# Editing an antibody against an ArsR family regulator

The target is an ArsR family transcriptional regulator from Thermoprotei.

Target sequence: MTSNIKKDFIERVLSSPGRYRVLKYLLINGGGNINKISRELDLSYSLVKKYLEEMISVGIVEEIRLGRTRYFTPVWTDPRLRILKELIDSEREE

Starting Fv, each chain numbered sequentially (H: marks heavy-chain residues, L: light, and no prefix the target's): VH: QVQLQESGPGLVKPSQTLSLTCTVSAYSITNYNYWNWIRQHPGKGLEWIGYIFYTGSTDYNPSLKSRVTISRDTSKNQFSLKLSSVTAADTAVYYCARRYGSVYFSSWGQGTTLTVSS VL: DIQMTQSPSSLSASVGDRVTITCRASQNINYNLAWYQQKPGKVPKPLIYSADRLASGVPSRFSGSGSGTDFTLTISSLQPEDVATYFCHQNFIGQHTFGAGTKLELK

A model of the two together, with the target as the first chain:
Amino acid sequence: MTSNIKKDFIERVLSSPGRYRVLKYLLINGGGNINKISRELDLSYSLVKKYLEEMISVGIVEEIRLGRTRYFTPVWTDPRLRILKELIDSEREE
Amino acid sequence: QVQLQESGPGLVKPSQTLSLTCTVSAYSITNYNYWNWIRQHPGKGLEWIGYIFYTGSTDYNPSLKSRVTISRDTSKNQFSLKLSSVTAADTAVYYCARRYGSVYFSSWGQGTTLTVSS
Amino acid sequence: DIQMTQSPSSLSASVGDRVTITCRASQNINYNLAWYQQKPGKVPKPLIYSADRLASGVPSRFSGSGSGTDFTLTISSLQPEDVATYFCHQNFIGQHTFGAGTKLELK
Repeated sequence: MTSNIKKDFIERVLSSPGRYRVLKYLLINGGGNINKISRELDLSYSLVKKYLEEMISVGIVEEIRLGRTRYFTPVWTDPRLRILKELIDSEREE
Repeated sequence: QVQLQESGPGLVKPSQTLSLTCTVSAYSITNYNYWNWIRQHPGKGLEWIGYIFYTGSTDYNPSLKSRVTISRDTSKNQFSLKLSSVTAADTAVYYCARRYGSVYFSSWGQGTTLTVSS
Repeated sequence: DIQMTQSPSSLSASVGDRVTITCRASQNINYNLAWYQQKPGKVPKPLIYSADRLASGVPSRFSGSGSGTDFTLTISSLQPEDVATYFCHQNFIGQHTFGAGTKLELK
């Protein structure tokens, strides 16, 4: 039995304000760690962790280390992420 | 068009606390944005100091974190920088700047010069 | 900390010359890099974002290239109004670091 989560990524993110806010945060900041994302977005640590793990499982987010700290960054080789970032940038307020 | 304007004393004595305010016009600081302080030392490059996010959350340059506080007054549409225990090394032009959905600072204030007298 | 090494620190070029300025990041920052122009007495102005995208209102003679650690700003044909100091800026994982700048002068 095959999960369709990977095939439905755009629909899943766009229909979920929490997931969209986390992904947007990563795209405009180049990445982040769970504690900082949780604090800045006012989302629980467990919820942010869940969303990041989902995004890792579909291959749009990866975990990296900078020194002792674990960070999560968009997989920039995925062309959908660069397109989505451009769309977000076009939504600037007047 | 959004406009940012720095204000502050211009001259501060060593060991005192610098206090600068950025007044934002034509855009609410409670709308989605990162509200930043950046400084430029004489004849040198730019250094990011920190930001206050539209939610009130802050983050700071690790090299300055122990001396920096950024806060806001939403009723006046202002955000402020306090930098404690200043030395001559803190002499610079201080800018406020905003960042929305890109990796660059799209709108800048005119800058205000701070001199720390030795 | 992510260091940005910018080169050259200064250069002189003639009107019409192709000018190339580089930045190197101390680690992979993907394409999280911007370029700024600062004219004497003025605030910095964005030129390039996301390594290779032209900011609004910037002449097409400016271009950016690179990803990962090595980035280039190119002016295809230098104009007199391009005399300025140029900075790169990285925003990888919420950190902000600027290159030391390149002062561009006319010969």

Every structure and every verdict on binding here comes from computation, not from experiment.

## H:Tyr100Ile/L:Ile93Ser

What do smaller residues do in CDR-H3 and CDR-L3? They are predicted to be tolerated, with no clear gain, so the start remains the working design. H:Ile100 gives up tyrosine's hydrogen bond to the Glu91 backbone but touches Glu93 as well as Arg92. L:Ser93 loses Gly31 and Leu66 while keeping Tyr71 and a backbone bond to Asn29.

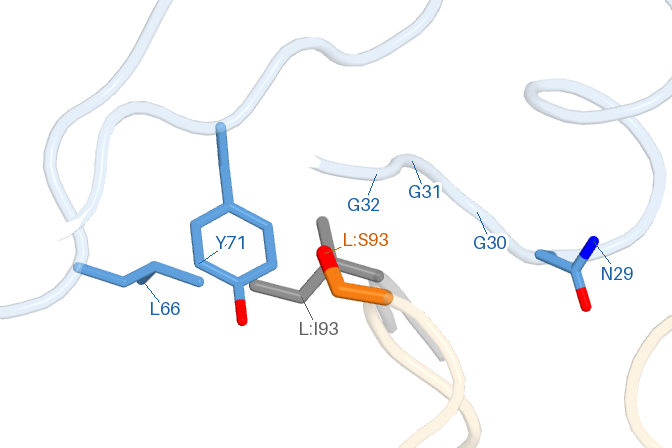
L:Ile93Ser near Asn29, Gly31, Leu66 and Tyr71, with the old side chain gray, the new one orange and target residues blue. The close-ups each come from a single predicted structure, whose polar contacts are dashed; the text goes by what most predictions agree on, which may be fewer bonds.

## H:Tyr34Leu/H:Tyr100Lys/H:Tyr104Leu/L:Ile93Leu

How does replacing three tyrosines and an isoleucine go? The candidate is far inferior by the score and is dropped. H:Tyr34, H:Tyr100 and H:Tyr104 had hydrogen-bonded to Asn29, the Glu91 backbone and Arg92, respectively. Leucine side chains cannot form such bonds, but the complex cannot be modelled reliably, so the cause is uncertain.

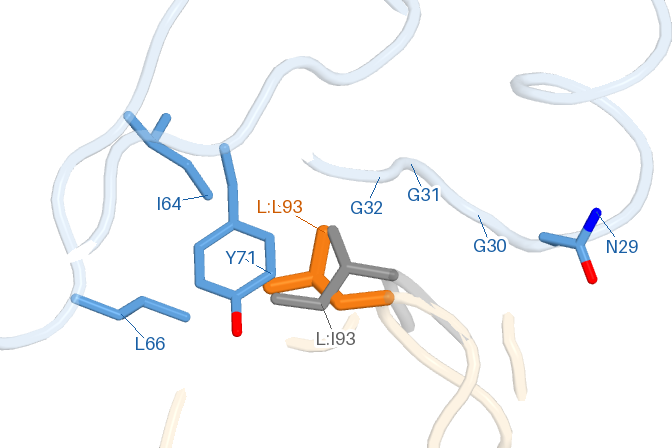
L:Ile93Leu near Asn29, Gly31, Leu66 and Tyr71.

## H:Gly101His

What happens when a CDR-H3 glycine gains a ring? The edit is predicted to be advantageous and enters the working design. Glycine only grazed Ile28 and Asp89. Histidine hydrogen-bonds to Lys24, Glu91 and the Ile88 backbone, packs against all three residues, and bonds to Lys85 through its own backbone. A polar ring probably suits this mix of charged and greasy neighbours, outweighing the loss of H:Ser102's bond to Asp89.

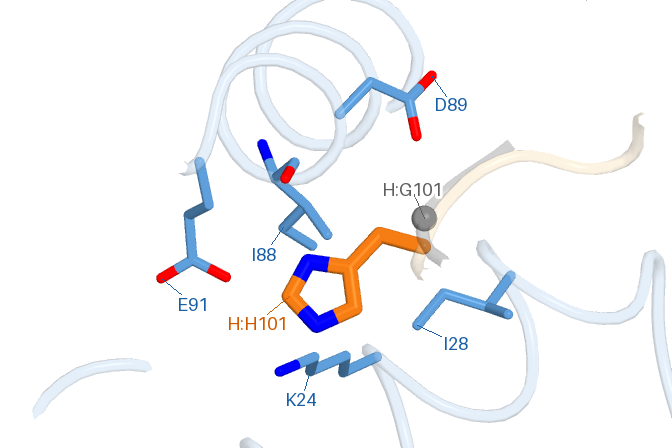
H:Gly101His among Lys24, Ile28, Ile88, Asp89 and Glu91.

## H:Asn31Arg/H:Ser57Ala/H:Val103Phe/L:Ile93Leu

How do edits spread over four loops fare? This candidate is superior by the score, and all four carry forward. H:Val103 hardly reached the target, whereas phenylalanine rests against Leu27, Ile28 and Lys85. H:Ala57 trades a hydrogen bond with Arg39 for packing against Glu40, L:Leu93 keeps Gly31 and Tyr71, and H:Arg31 finds no stable partner. Burying the new ring may help, though no edit is tested alone.

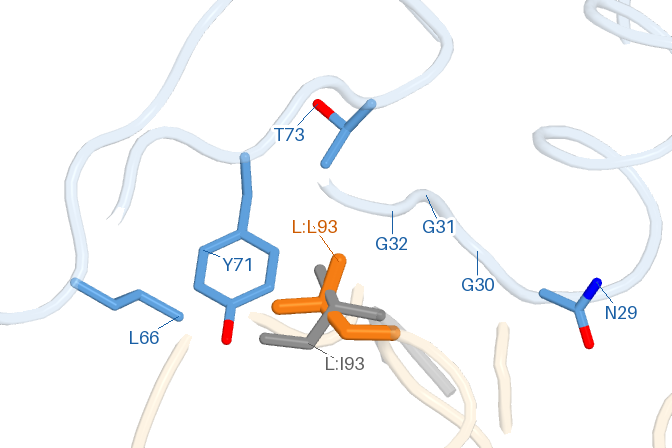
L:Ile93Leu beside Asn29, Gly31 and Tyr71.

## H:Tyr32Gly/H:Phe53Leu/L:Tyr49Arg/L:Leu93Arg

What comes of adding two arginines while trimming two rings? The set is predicted to be damaging and is left behind. Framework residue L:Arg49 forms salt bridges with Glu86 and Asp89, and H:Leu53 still meets Glu40. However, H:Gly32 abandons Lys24 and Ile28, and L:Arg93 leaves Gly31 and Tyr71. The new charge pairs apparently cannot repay the lost packing.

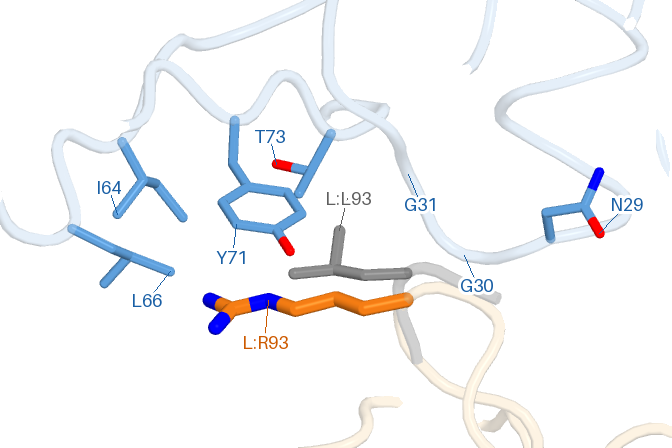
L:Leu93Arg near Asn29, Gly31 and Tyr71.

## H:Tyr51Gln/H:Asp59Ser/L:Asp52Pro/L:Phe92Ser

What if two aromatics and two aspartates are exchanged? The result is far inferior by the score, and none is kept. In CDR-H2, H:Gln51 loses tyrosine's hydrogen bond and packing with Glu40, while H:Ser59 reduces the Lys36 salt bridge to a hydrogen bond. L:Pro52 cannot pair with Arg82, and L:Ser92 swaps packing against Gly30, Ile64 and Thr73 for a bond to the Gly30 backbone. These losses probably add up.

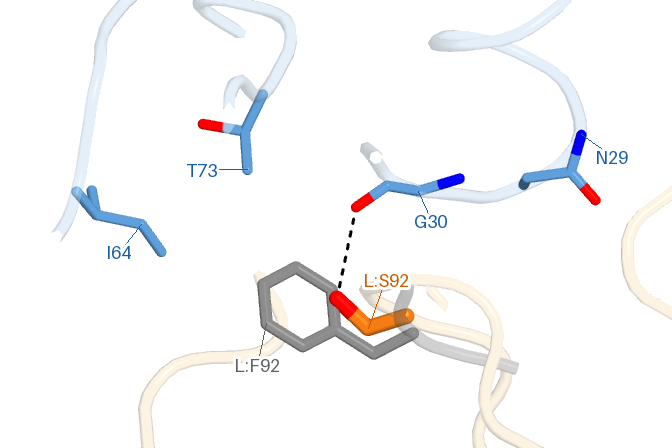
L:Phe92Ser near Gly30, Ile64 and Thr73.

## H:Tyr100Phe/H:Phe103Asn/L:Leu93Arg/L:Gly94Ser

Where does reworking both third CDRs lead? It is predicted to be damaging, so the working design stands. H:Phe100 spreads over Glu91, Arg92 and Glu93, L:Ser94 adds a bond to Asn29, and L:Arg93 exchanges Gly31 for Leu66. But H:Asn103 vacates Leu27, Ile28 and Lys85, a largely nonpolar patch that a small amide plausibly suits poorly.

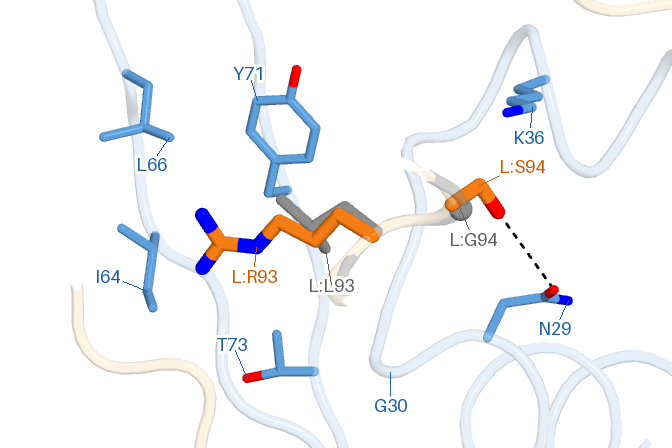
L:Leu93Arg/L:Gly94Ser near Asn29, Lys36, Leu66 and Tyr71.

## L:Phe92Tyr/L:Gly94Tyr

How do two tyrosines sit in CDR-L3? The pair is inferior by the score and is not adopted. L:Tyr94 bonds to Tyr25 and the Gly31 backbone and packs widely, but glycine's backbone bond to Asn29 disappears. L:Tyr92 only brushes Gly30, Ile64 and Thr73, where phenylalanine packed. The added bulk may displace the loop, so more contacts need not mean a better fit.

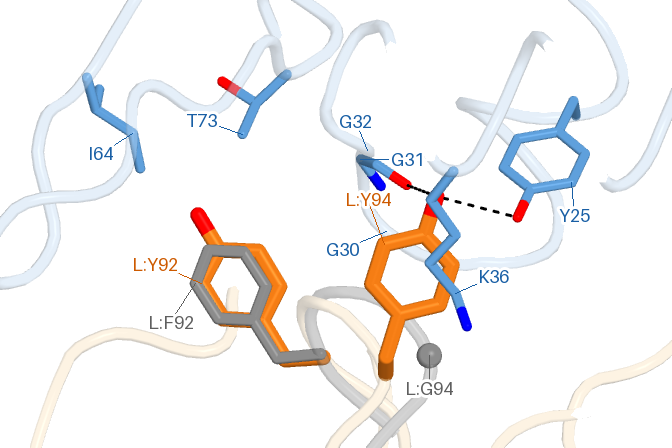
L:Phe92Tyr/L:Gly94Tyr near Tyr25, Gly30, Gly31, Lys36, Ile64 and Thr73.

## H:Tyr51Gly/L:Asn32Asp

What follows from a glycine in CDR-H2 and an acid in CDR-L1? They are predicted to be severely damaging and are discarded. L:Asp32 makes little contact, much like the asparagine before it, while H:Gly51 loses both the bond and the packing with Glu40. Both replacements of H:Tyr51 accompany large drops, suggesting that its ring and hydroxyl matter, though neither is made alone.

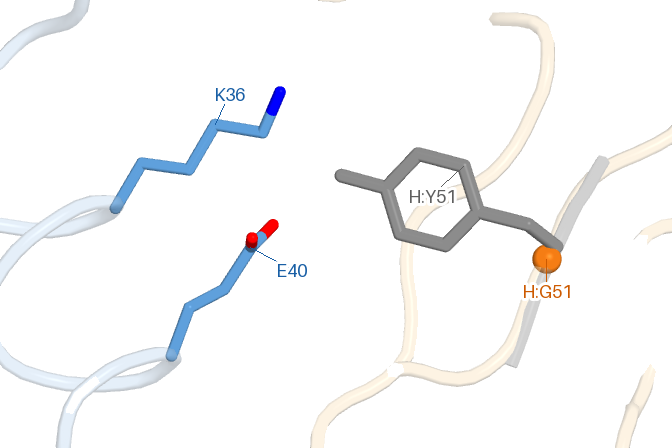
H:Tyr51Gly near Lys36 and Glu40.

## H:Tyr27Thr/H:Tyr54Gly/L:Tyr31Met/L:Tyr49Met

What is the effect of exchanging four tyrosines? The candidate is inferior by the score and goes no further. L:Met31 still lies against Trp76 and Arg82, and L:Met49 against Asp89. H:Thr27 loses Glu93, and H:Gly54 gives up only a glancing contact with Arg21. These modest changes do not single out a cause.

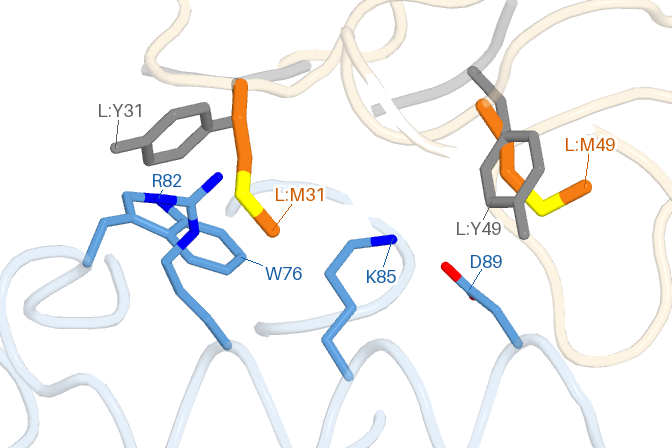
L:Tyr31Met/L:Tyr49Met near Trp76, Arg82, Lys85 and Asp89.

## H:Tyr100Arg/L:Gly94Asn

What do an arginine in CDR-H3 and an amide in CDR-L3 bring? Together they are predicted to be advantageous, and both join the working design. H:Tyr100 had only been packing against Glu93; arginine adds a salt bridge to it and a bond to the Glu91 backbone. L:Asn94 packs against Asn29 in place of glycine's backbone bond. Positive charge likely suits the target's acidic tail, although the credit cannot be divided.

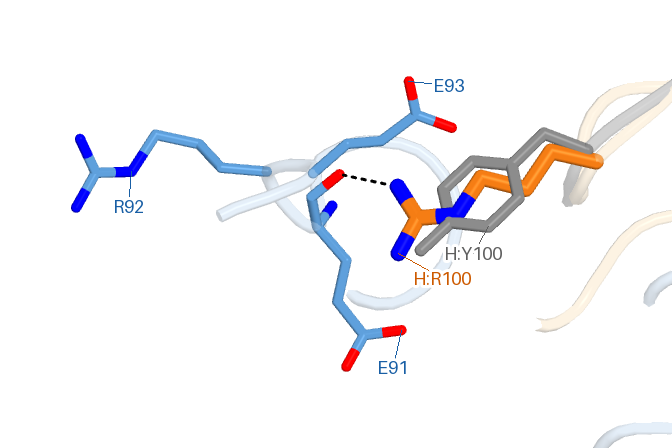
H:Tyr100Arg beside Glu91, Arg92 and Glu93.

## L:Tyr31Pro/L:Leu93Asn

How do proline and asparagine serve in these light-chain loops? They are inferior by the score and are set aside. L:Pro31 scarcely reaches Trp76, which neighbouring L:Asn30 also loses. L:Asn93 keeps Tyr71 and Lys36 but loses Gly31 and the backbone bond to Asn29. Loosening both patches may explain the decline.

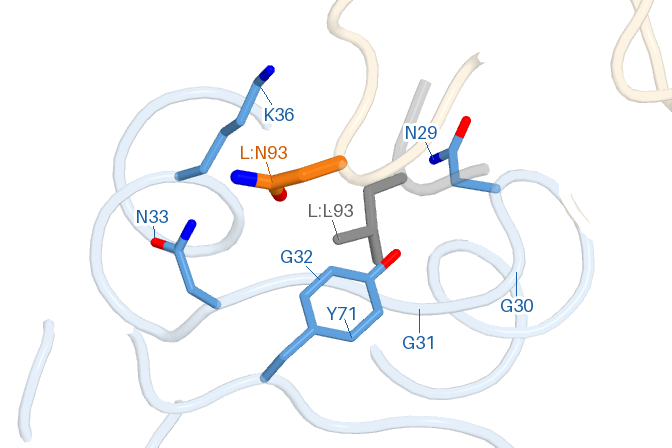
L:Leu93Asn near Asn29, Gly31, Lys36 and Tyr71.

## H:Thr55Tyr/H:Phe103Val

What if CDR-H2 gains a ring while CDR-H3 returns to valine? The exchange is predicted to be heavily damaging and is not retained. H:Tyr55 reaches Arg21 and Leu41 but forfeits threonine's bond to the Glu40 backbone. H:Val103 leaves Ile28 and Asn29 and merely grazes Lys85. As with asparagine earlier, this suggests the site prefers a large hydrophobic group, though H:Tyr55 may share the blame.

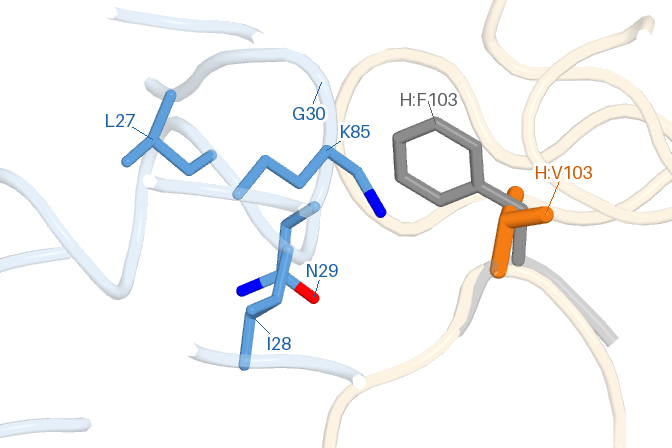
H:Phe103Val near Leu27, Ile28, Asn29 and Lys85.

## H:Phe53Tyr/H:Arg100Lys

How do two conservative swaps compare? The candidate is inferior by the score, so both are passed over. H:Tyr53 meets Glu40 as phenylalanine did. H:Lys100 keeps the Glu93 salt bridge but loses the packing there and the Glu91 backbone bond, while H:His101 lets go of Lys24. Arginine's broad guanidinium group may offer more than charge alone.

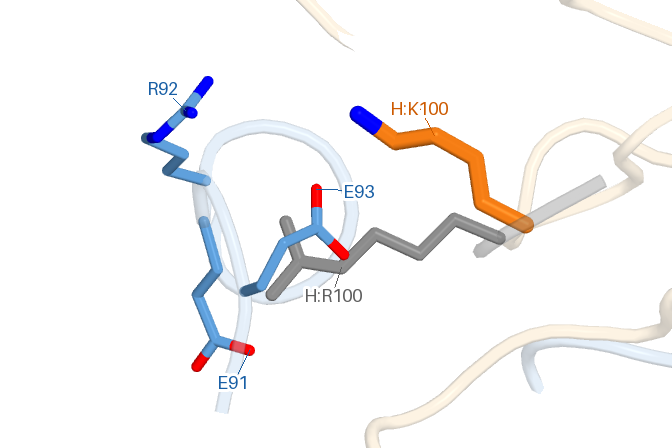
H:Arg100Lys beside Glu91, Arg92 and Glu93.

## L:Tyr31Phe/L:Asn32Gln

What results from removing a hydroxyl and lengthening an amide in CDR-L1? The pair is superior by the score and becomes part of the working design. L:Phe31 packs against Arg82 as well as Trp76. L:Gln32 bonds to the Asn29 backbone, which asparagine barely approached. The extra methylene probably supplies the reach, though either edit could account for the gain.

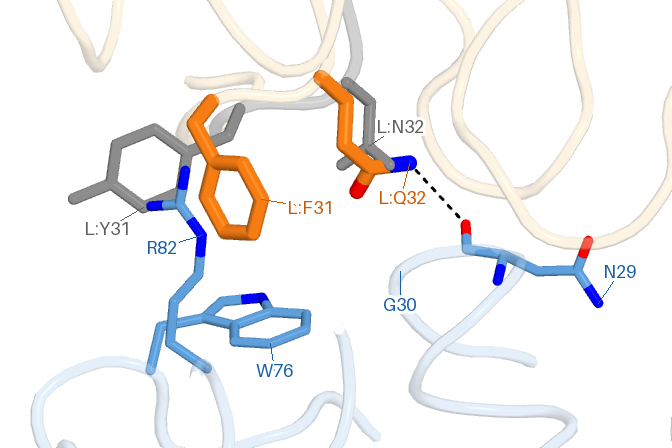
L:Tyr31Phe/L:Asn32Gln near Asn29, Gly30, Trp76 and Arg82.

## L:Asn91Val

What does valine do in place of this CDR-L3 asparagine? It is predicted to be tolerated, leaving the working design unchanged. Both residues only skim Asn29, which may be why polarity matters little here. Elsewhere, H:Ser102 gains a bond to Asp89 and L:Asp52 loses its bridge to Arg82.

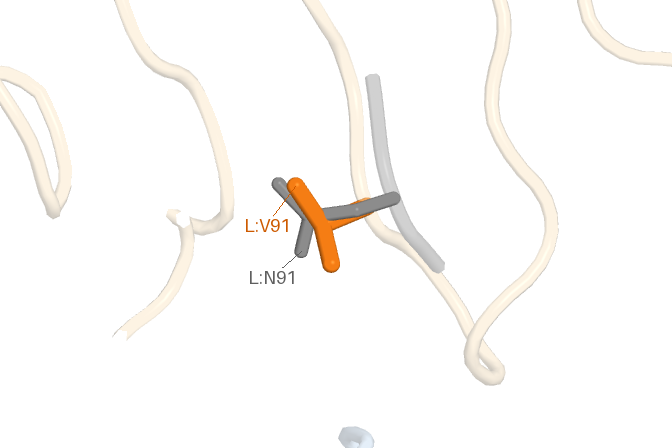
L:Asn91Val, with no target residue close enough to draw.

## H:His101Asn/L:Asn30His/L:Gln32Asn/L:Asn94Gly

How does the design respond to two new residues and two reversions? It is far inferior by the score, and the edits are dropped. H:Asn101 holds Ile88 and touches Asp89 but loses Lys24, Ile28, Lys85 and Glu91. L:Asn32 loses the Asn29 backbone bond, L:Gly94 regains its own, and L:His30 stays against Trp76. Since histidine at H:101 helped on its own, its removal is a likely contributor.

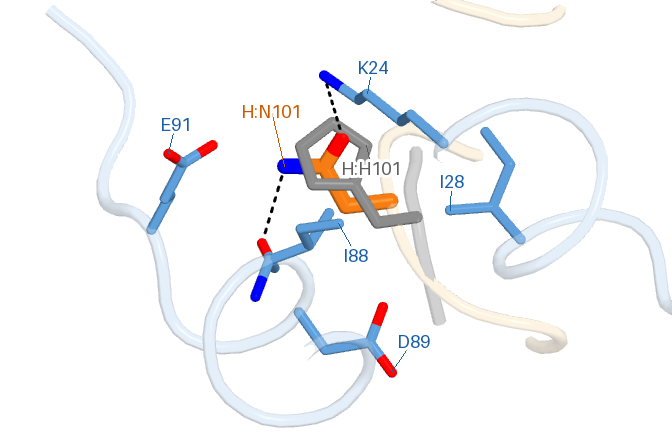
H:His101Asn among Lys24, Ile28, Ile88, Asp89 and Glu91.

## What this target wants

The best design is the one that emerges from L:Tyr31Phe/L:Asn32Gln. It also carries H:Asn31Arg/H:Ser57Ala/H:Tyr100Arg/H:Gly101His/H:Val103Phe and L:Ile93Leu/L:Gly94Asn. It is far superior to the start by the score, with a confidently modelled interface.

Its sequences: VH: QVQLQESGPGLVKPSQTLSLTCTVSAYSITRYNYWNWIRQHPGKGLEWIGYIFYTGATDYNPSLKSRVTISRDTSKNQFSLKLSSVTAADTAVYYCARRRHSFYFSSWGQGTTLTVSS VL: DIQMTQSPSSLSASVGDRVTITCRASQNINFQLAWYQQKPGKVPKPLIYSADRLASGVPSRFSGSGSGTDFTLTISSLQPEDVATYFCHQNFLNQHTFGAGTKLELK

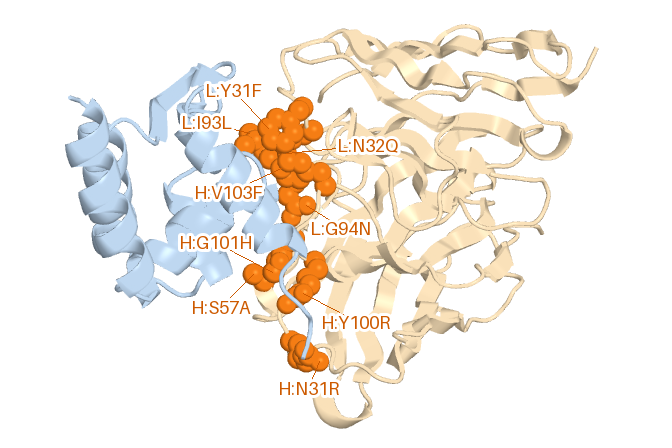
The whole final complex, with the target pale blue, the binder pale orange and side chains that differ from the start as orange spheres.

The predictions favor a CDR-H3 with histidine at H:101 between Lys24, Ile88 and Glu91, the only gain traced to a single edit. Beside it, they favor phenylalanine at H:103 against Ile28 and Lys85, and arginine at H:100 facing Glu91 and Glu93.

Around Asn29, they favor hydrogen-bonding partners: H:Tyr34, H:Arg99, L:Gln32 and the backbone of L:93, where leucine packs against Gly31 and Tyr71 but serine appears tolerated. They also favor keeping H:Tyr51 on Glu40, an aromatic ring at L:31 on Trp76, and H:Asp59 paired with Lys36.

Most of these preferences are inferred from grouped edits. On that evidence, the predictions argue against shrinking H:51, H:101 or H:103, crowding CDR-L3 with tyrosines, and giving up established packing to gain salt bridges.